Nanobody mutations against a DUF3168 domain-containing protein

Target, a bacterial DUF3168 domain-containing protein: MALHNDPVHNILRRVTPNVYYFHNRYDDSDKSNKLPYIVFQIVSKKPIVSDDTAELYKVEYQITVVTRKRNEALIVSFEQILKNRGFIPTLISSYPNDDYSINRVYKVEIISKGGY

Starting nanobody, numbered sequentially along the chain: QVQLQESGGGLVQPGGSLRLSCAASGSTLSRFESGWYRQVPGKERELVATIFYNGNSMFADSARGRFTISRGNAKNTVYLQMNNLKPEDTAVYYCWSPRPRRPFQMTWGQGTQVTVSS

Backbone model:
Amino acid sequence: MALHNDPVHNILRRVTPNVYYFHNRYDDSDKSNKLPYIVFQIVSKKPIVSDDTAELYKVEYQITVVTRKRNEALIVSFEQILKNRGFIPTLISSYPNDDYSINRVYKVEIISKGGY
Amino acid sequence: QVQLQESGGGLVQPGGSLRLSCAASGSTLSRFESGWYRQVPGKERELVATIFYNGNSMFADSARGRFTISRGNAKNTVYLQMNNLKPEDTAVYYCWSPRPRRPFQMTWGQGTQVTVSS
């Protein structure tokens, strides 16, 4: 499975160059100088049955946007970039860290072709 | 220094239940997200469940509908209730939480073995 080729990764990089898969968090020791950054992982991937030969998947992501302080302009940009691609981000949690960065955790569903 | 200790694993028959516990020291779990991953030998760790600051949760497909995740804030502990266990749930279960001052980094527990076998 080639998660680093996930098309959502390319979309998120329009918000910030600092986009990471969740499982990379144990490989990298310090990202405090990379704010704002985004971390994502697949939570669910289910095929959609079709009458033709095209294979589609409904993919659910957890996407966490981490900013220095509130940085509402970045959050507006993140949400707009996703909405422009037909993705509906839902904020499920928001909380501060001890380094004063702020996590915003989103659930995002997309329809994807089987290549990620 | 954050430390996590899992407990509650064991051998159980298919259809049975287990409750895993993850006790934390050096951090207040209710201030952050925490969750459970599992690992079958020779495979990467995979998501099971996450509980967030506000108590909302997310579950991987394999856990959805059978597992629940909760916190006991007075005990600084996260629980994973696993019902209707299947042989495919056999794995080492690890709890996880971010480090408070370096939140990109994860702290892992040492793991607890769950074995589902008839």

All structures and binding effects here are predicted by computation, not measured.

Round 1. The starting nanobody, the first template, takes three mutations: Phe32 to Ile, Phe104 to Arg and Gln105 to Met. Phe32 rests on target Tyr95, Phe104 on target Tyr20, Lys31, Tyr37 and Val39, and Gln105 on target Ser29. The variant ranks lower and is dropped. Arg104 forms salt bridges with target Asp27 and Asp30, but Ile32 only grazes Tyr95, Met105 has no lasting partner, and binder Arg31 loses its salt bridge to target Asp98. The new charge pairs apparently cannot cover these losses.

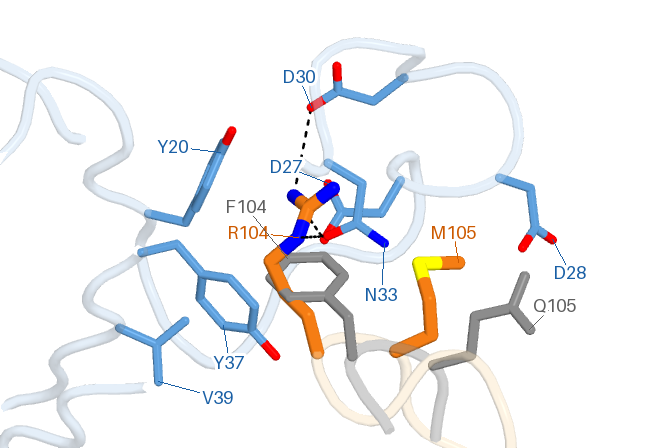
Phe104 to Arg and Gln105 to Met (old side chains gray, new orange), with target Tyr20, Asp27, Asp30 and Tyr37 (blue). Only one of the repeated predictions is pictured each time, with dashes for its possible hydrogen bonds; the description keeps to bonds found in a majority of the models.

Round 2. The mutations are Asn54 to Gly, Phe104 to Ile and Met106 to Gly. Asn54, in CDR2, hydrogen-bonds to the target's Ile92 backbone and touches its Ser93; Phe104 covers the patch around target Tyr37; Met106 has no steady contact. The ranking is about level, and the template stays. Neither glycine holds the target, while Ile104 keeps target Tyr37 and Val39. A new hydrogen bond from binder Glu33 to target Gln62 may offset the lost contacts.

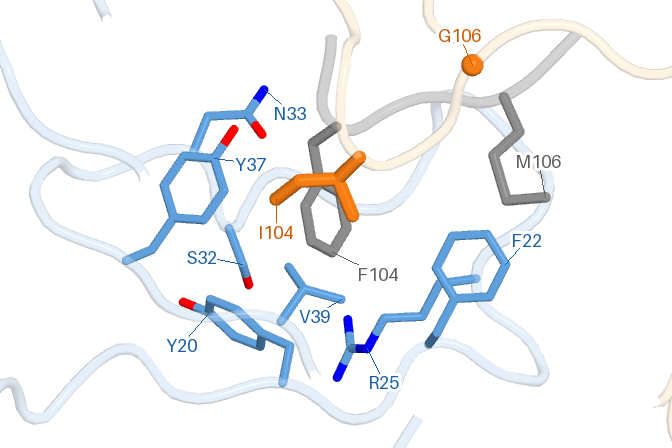
Phe104 to Ile and Met106 to Gly, near target Phe22, Tyr37 and Val39.

Round 3. Phe32 to Ser comes with Met58 to Trp and Trp96 to Met. Phe32 touches target Tyr95, Trp96 touches target Phe22, and Met58 lies among target Val43, Glu60, Gln62, Ile92 and Lys107. By the model, this design is far less likely to bind. It has no reliable placement. Crowding at 58 or the loss of two aromatic contacts could be responsible.

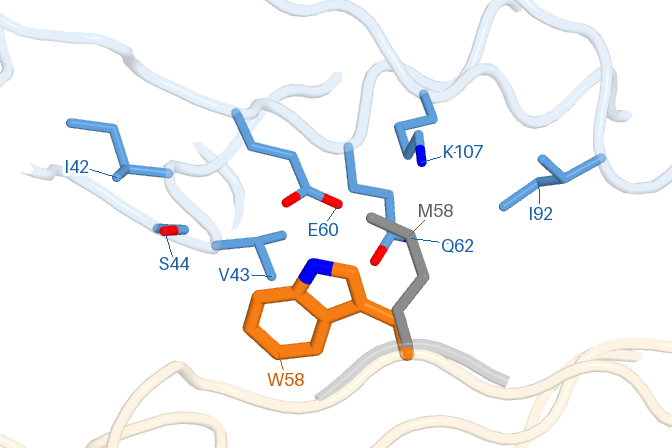
Met58 to Trp, overlaid on the earlier pose, among target Val43, Gln62, Ile92 and Lys107.

Round 4. Phe32 to Ser now accompanies Glu33 to Gln and Arg102 to Asn. Both CDR1 residues lie against target Tyr95, Glu33 also hydrogen-bonding to it, while Arg102 touches target Asp30. The combination ranks far lower. No convincing complex emerges, and the three effects cannot be separated.

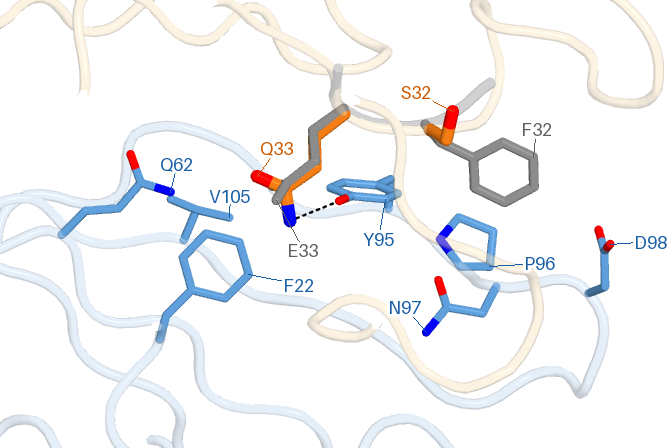
Glu33 to Gln and Phe32 to Ser, with target Gln62, Tyr95 and Asp98.

Round 5. Asn54 to Thr alone replaces the side chain facing target Ile92 and Ser93. Binding becomes far less likely, by the model, and the pose is uncertain. Since glycine is tolerated in round 2, lost contacts seem an insufficient explanation. The loop may need a backbone shape that asparagine and glycine adopt easily and β-branched threonine resists.

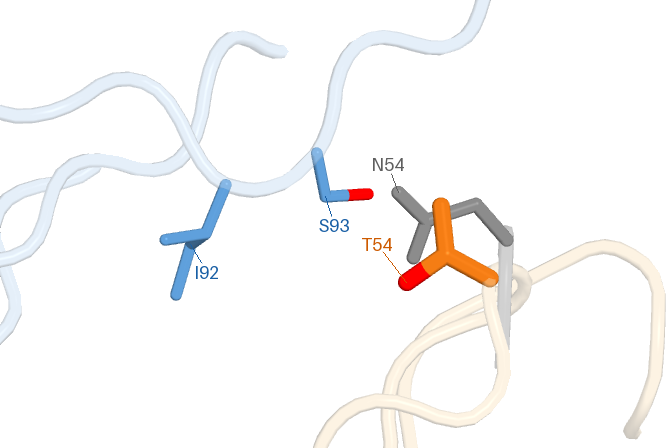
Asn54 to Thr, beside target Ile92 and Ser93.

Round 6. Arg102 to Gln changes the CDR3 residue lying against target Asp30. It ranks far below the template, without a dependable pose. Positive charge may help this version of the loop sit near the target's aspartates, although Arg102 shows no salt bridge.

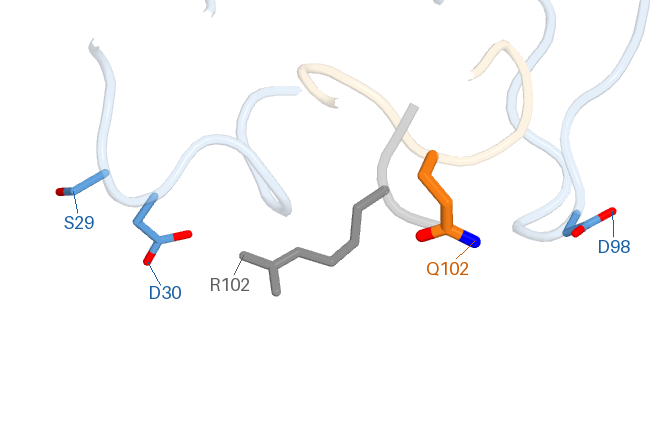
Arg102 to Gln, with target Ser29, Asp30 and Asp98.

Round 7. Arg101 to Ala shortens a side chain that only brushes target Asp98 and Asp99. The model finds the variant far less likely to bind and cannot place it with confidence. Such light contacts do not explain the drop; longer-range attraction to the aspartates is one possibility.

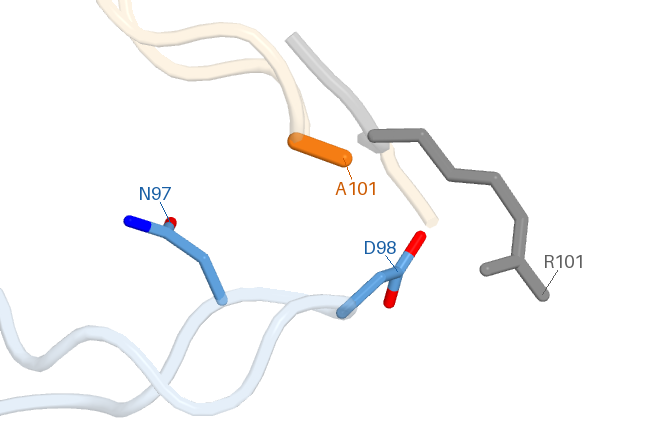
Arg101 to Ala, near target Asn97 and Asp98.

Round 8. The template, still the starting design, receives Phe52 to Tyr, Pro103 to Arg and Phe104 to Trp. Phe52 sits on target Gln62, Ile92, Ser93 and Val105, Pro103 on target Asn97 and Asp99, and Phe104 around target Tyr37. The result ranks lower. Tyr52 adds a hydrogen bond to Gln62, and Arg103 and Trp104 both touch target Tyr37. However, the pose shifts, breaking hydrogen bonds from binder Asp61 to target Ser44 and from binder Pro100 to target Asp98. The bulkier CDR3 may be displacing the nanobody.

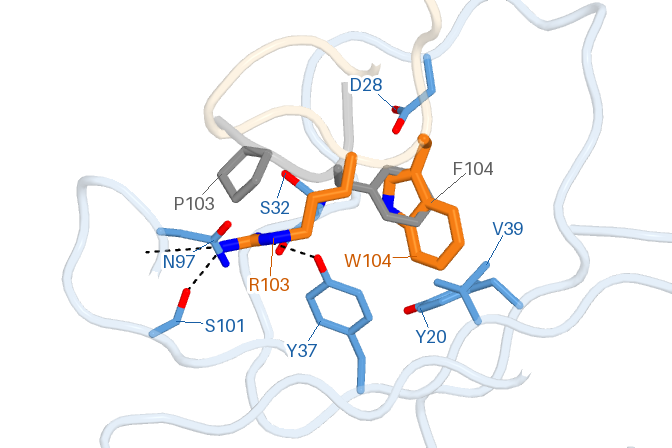
Phe104 to Trp and Pro103 to Arg, with target Tyr20, Tyr37, Val39 and Asn97.

Round 9. Tyr53 to Phe removes the hydroxyl from a CDR2 ring resting on target Tyr95. The rank is essentially unchanged, so the template stands. Phe53 makes the same contact, suggesting that the hydroxyl contributes little.

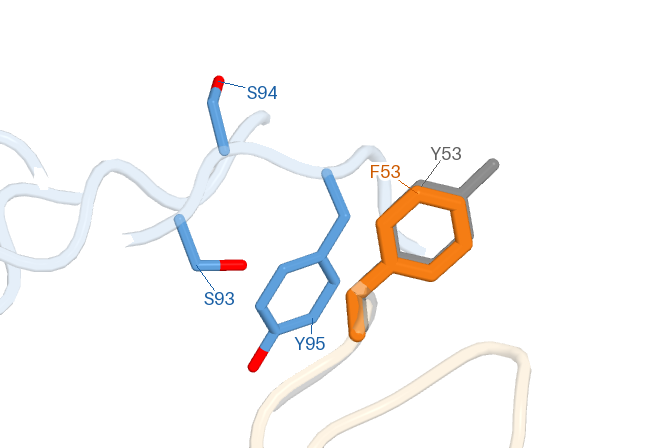
Tyr53 to Phe, beside target Ser93, Ser94 and Tyr95.

Round 10. Asn54 to Lys joins Pro98 to Met and Pro103 to Met. Asn54 bonds to target Ile92, Pro98 has no stable partner, and Pro103 meets target Asn97 and Asp99. This set ranks far lower, with no trustworthy pose. Lysine may disturb the loop shape proposed in round 5, but removing two prolines could also loosen CDR3.

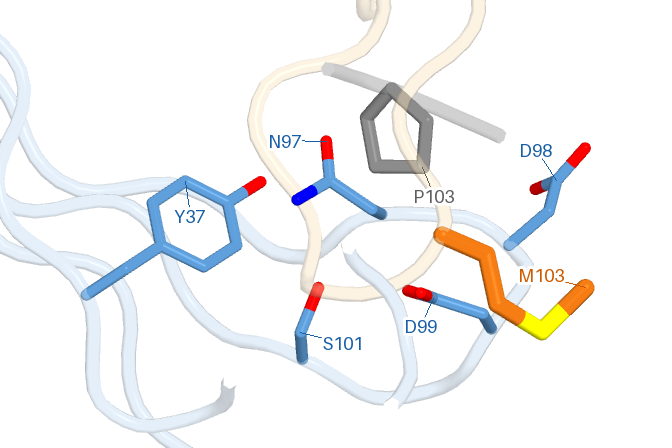
Pro103 to Met, overlaid on the earlier pose, near target Asn97, Asp98 and Asp99.

Round 11. CDR3 takes Pro98 to Leu, Pro100 to Leu and Arg102 to Ser. Pro98 makes no steady contact, Pro100 lies against target Asp98 with a backbone hydrogen bond, and Arg102 touches target Asp30. The variant is more likely to bind, by the model, and becomes the template. In a shifted pose, Leu98 reaches target Phe22, while Leu100 meets target Tyr37 and Asn103, its backbone hydrogen-bonding to that tyrosine. Ser102 only skims target Asp98 and Asp99, and binder Glu33 and Thr50 gain hydrogen bonds to target Gln62. Leucines covering aromatic surface plausibly supply the gain and make Arg102 dispensable, though neither is tested alone.

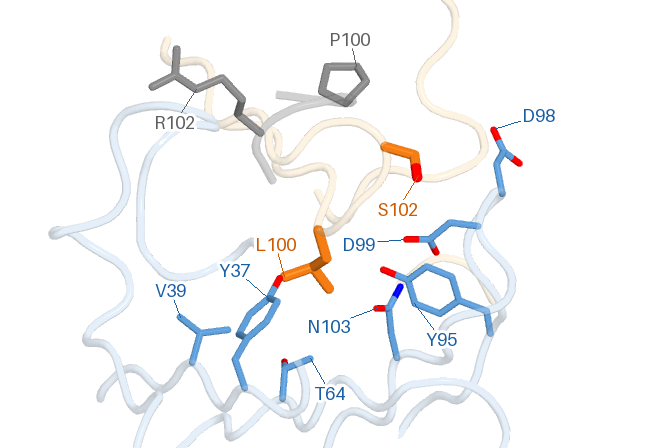
Pro100 to Leu and Arg102 to Ser, with the earlier binder overlaid on the variant's pose, near target Tyr37, Asp98 and Asn103.

Round 12. The mutations are Phe52 to Asn, Asn56 to His and Pro103 to Ile. Phe52 covers the patch around target Ile92, Asn56 hydrogen-bonds to that residue's backbone, and Pro103 now lacks a steady contact. The design ranks far below the new template. All three replacements make only glancing contact, and the bond from binder Glu33 to target Gln62 disappears. A weakened CDR2 grip on the target's strands is the likely cause.

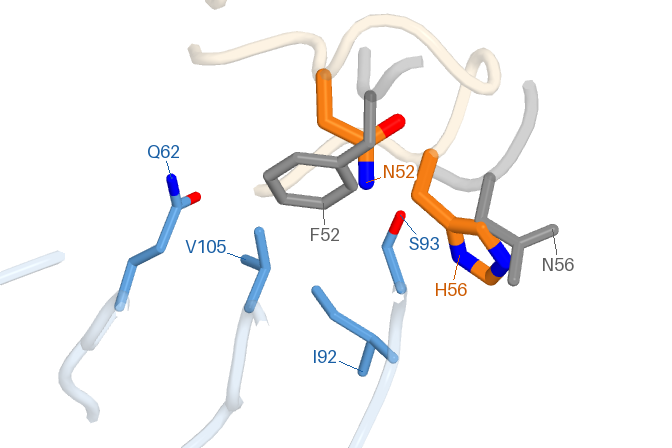
Phe52 to Asn and Asn56 to His, with target Gln62, Ile92, Ser93 and Val105.

Round 13. Gln105 to Arg alters a binder residue with no lasting contact in this pose. By the model, binding is about as likely as before, and the mutation is not kept. Arg105 forms a salt bridge with target Asp28, perhaps too exposed to water to add much.

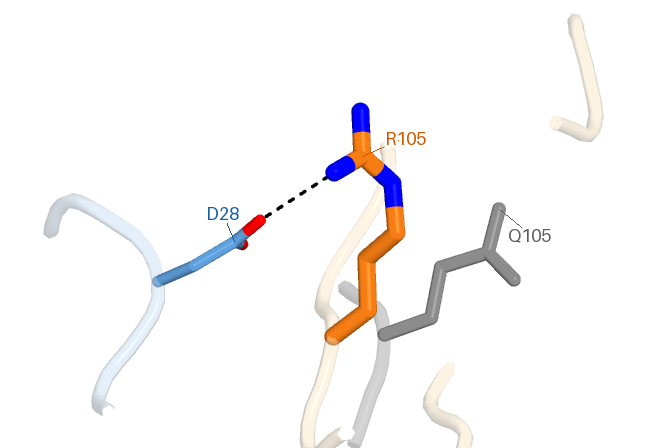
Gln105 to Arg, with target Asp28.

Round 14. Phe104 to Leu replaces a ring that now lies against target Arg25 and Ser32. The variant ranks lower. Leu104 settles on target Tyr37, while binder Leu100 loses its packing there. The two leucines may compete for one surface, leaving the ring's former site uncovered.

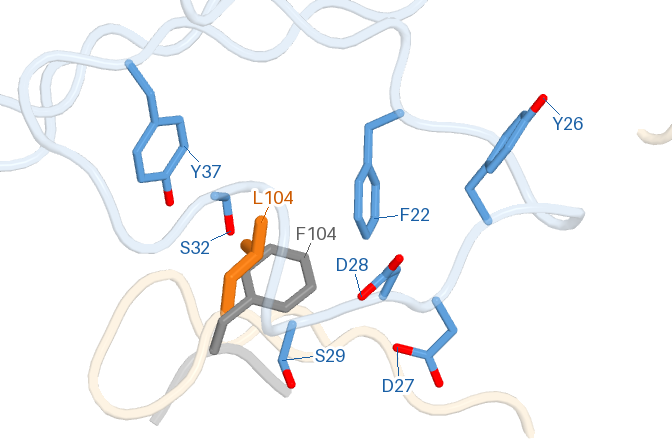
Phe104 to Leu, near target Phe22, Tyr26, Ser32 and Tyr37.

Round 15. Tyr53 to Pro changes the CDR2 residue on target Tyr95. It ranks higher and is carried into the template. Pro53 still touches Tyr95, and some hydrogen bonds elsewhere vanish, so the contacts do not explain the gain. Proline may stiffen the loop in a suitable shape.

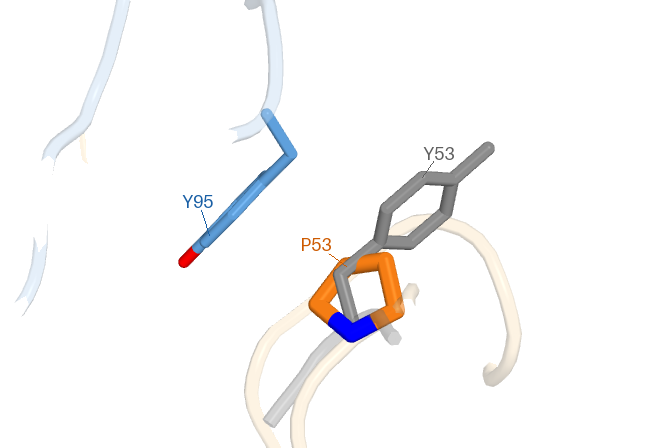
Tyr53 to Pro, beside target Tyr95.

Round 16. Thr50 to Gln is combined with Leu98 to Trp and Arg101 to Val. Thr50 grazes target Gln62, and Leu98 rests on target Phe22. Arg101 now lies along target Leu35, Val66 and Asn97, bonds to the target's Asn33 backbone and forms a salt bridge with its Asp99. The model rates binding far less likely. Gln50 hydrogen-bonds to target Gln41 and Gln62, and Trp98 spreads onto target Val39 and Thr64, but Val101 keeps only packing against Asn97 and Asp99. Losing arginine's reach and charge probably outweighs the additions, though its share is not isolated.

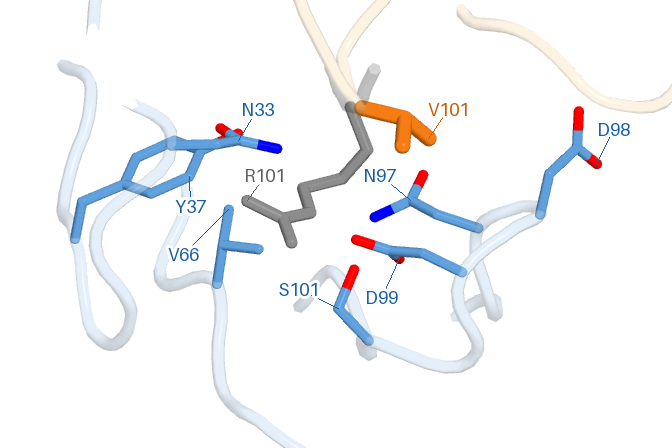
Arg101 to Val, among target Asn33, Val66, Asn97 and Asp99.

Round 17. Met58 to Leu comes with Pro103 to Gly and Phe104 to Ile. Met58 touches target Val43, Gln62, Ile92 and Lys107, Pro103 target Lys31, and Phe104 target Phe22, Arg25 and Tyr26. The ranking hardly moves, and the template is retained. Leu58 keeps all but Lys107, Gly103 makes little contact, and Ile104 meets target Tyr26, Lys31 and Tyr37. Similar hydrophobic coverage may account for the tie.

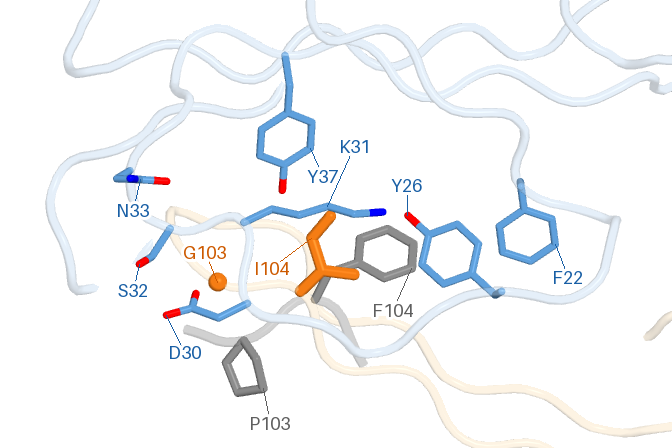
Phe104 to Ile and Pro103 to Gly, with target Tyr26, Lys31 and Tyr37.

Round 18. Met106 to Leu swaps a side chain now resting on target Phe22 and Tyr26. It ranks alongside the template and is not adopted. Leu106 keeps only Phe22, but binder Trp96 also reaches that ring and hydrogen bonds return elsewhere, which may compensate.

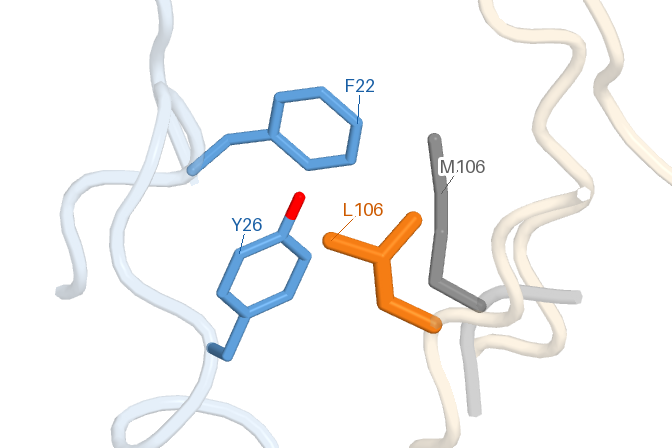
Met106 to Leu, beside target Phe22 and Tyr26.

Round 19. The mutations are Thr50 to Lys, Phe52 to Ile and Arg101 to Thr. Thr50 brushes target Gln62, Phe52 covers the target's Ile92 patch, and Arg101 spans target Asn33 and Asp99. The variant is far less likely to bind, by the model. Lys50 hydrogen-bonds to target Gln41 and Gln62, but Ile52 scarcely reaches the target, Thr101 lacks the salt bridge, and binder Asn54 loses its contacts. As in rounds 12 and 16, shrinking 52 or 101 looks costly, although a longer residue at 50 could also hurt.

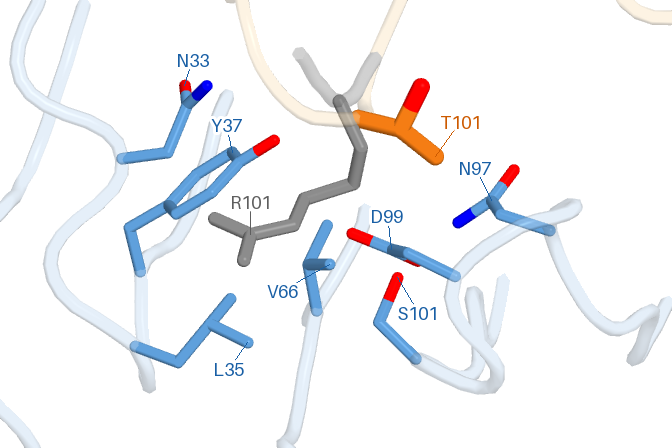
Arg101 to Thr, among target Asn33, Leu35, Val66, Asn97 and Asp99.

The best design is the round 15 template, carrying Tyr53 to Pro, Pro98 to Leu, Pro100 to Leu and Arg102 to Ser. It ranks far higher than the start, and its predicted interface is confident.

Final sequence: QVQLQESGGGLVQPGGSLRLSCAASGSTLSRFESGWYRQVPGKERELVATIFPNGNSMFADSARGRFTISRGNAKNTVYLQMNNLKPEDTAVYYCWSLRLRSPFQMTWGQGTQVTVSS

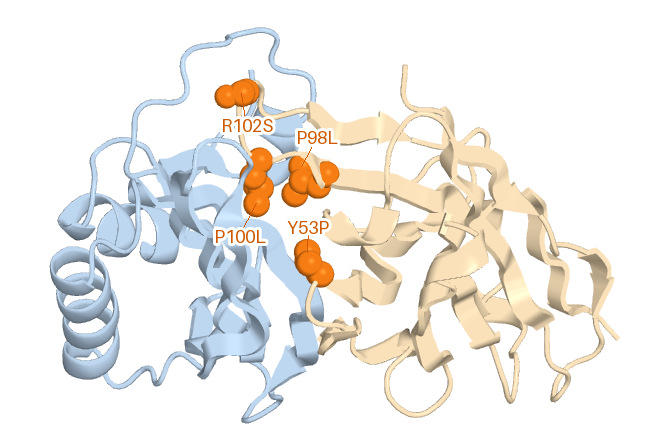
The final complex, with the target pale blue, the binder pale orange and the side chains that differ from the start as orange spheres.

The predictions favor a binder that covers the target's strands with CDR2 and its aromatic helical surface with CDR3. In CDR2, that means phenylalanine at 52 over target Ile92 and Val105, proline at 53 against target Tyr95, asparagines at 54 and 56 bonding to the Ile92 backbone, and methionine or leucine at 58. In CDR3, they favor leucines at 98 and 100, introduced together with Ser102, a long, positive Arg101 reaching target Asp99, and hydrophobic Phe104 and Met106 on target Phe22 and Tyr26. Around these, binder Arg31, Asp61 and Arg64 pair with target Asp98, Lys46 and Glu60 respectively, and binder Glu33 hydrogen-bonds to target Gln62.

The predictions disfavor shortening Arg101, threonine at 54, leucine at 104, and combinations that remove the ring at 52. Added salt bridges or hydrogen bonds bring no dependable predicted gain, especially when existing packing is lost along the way.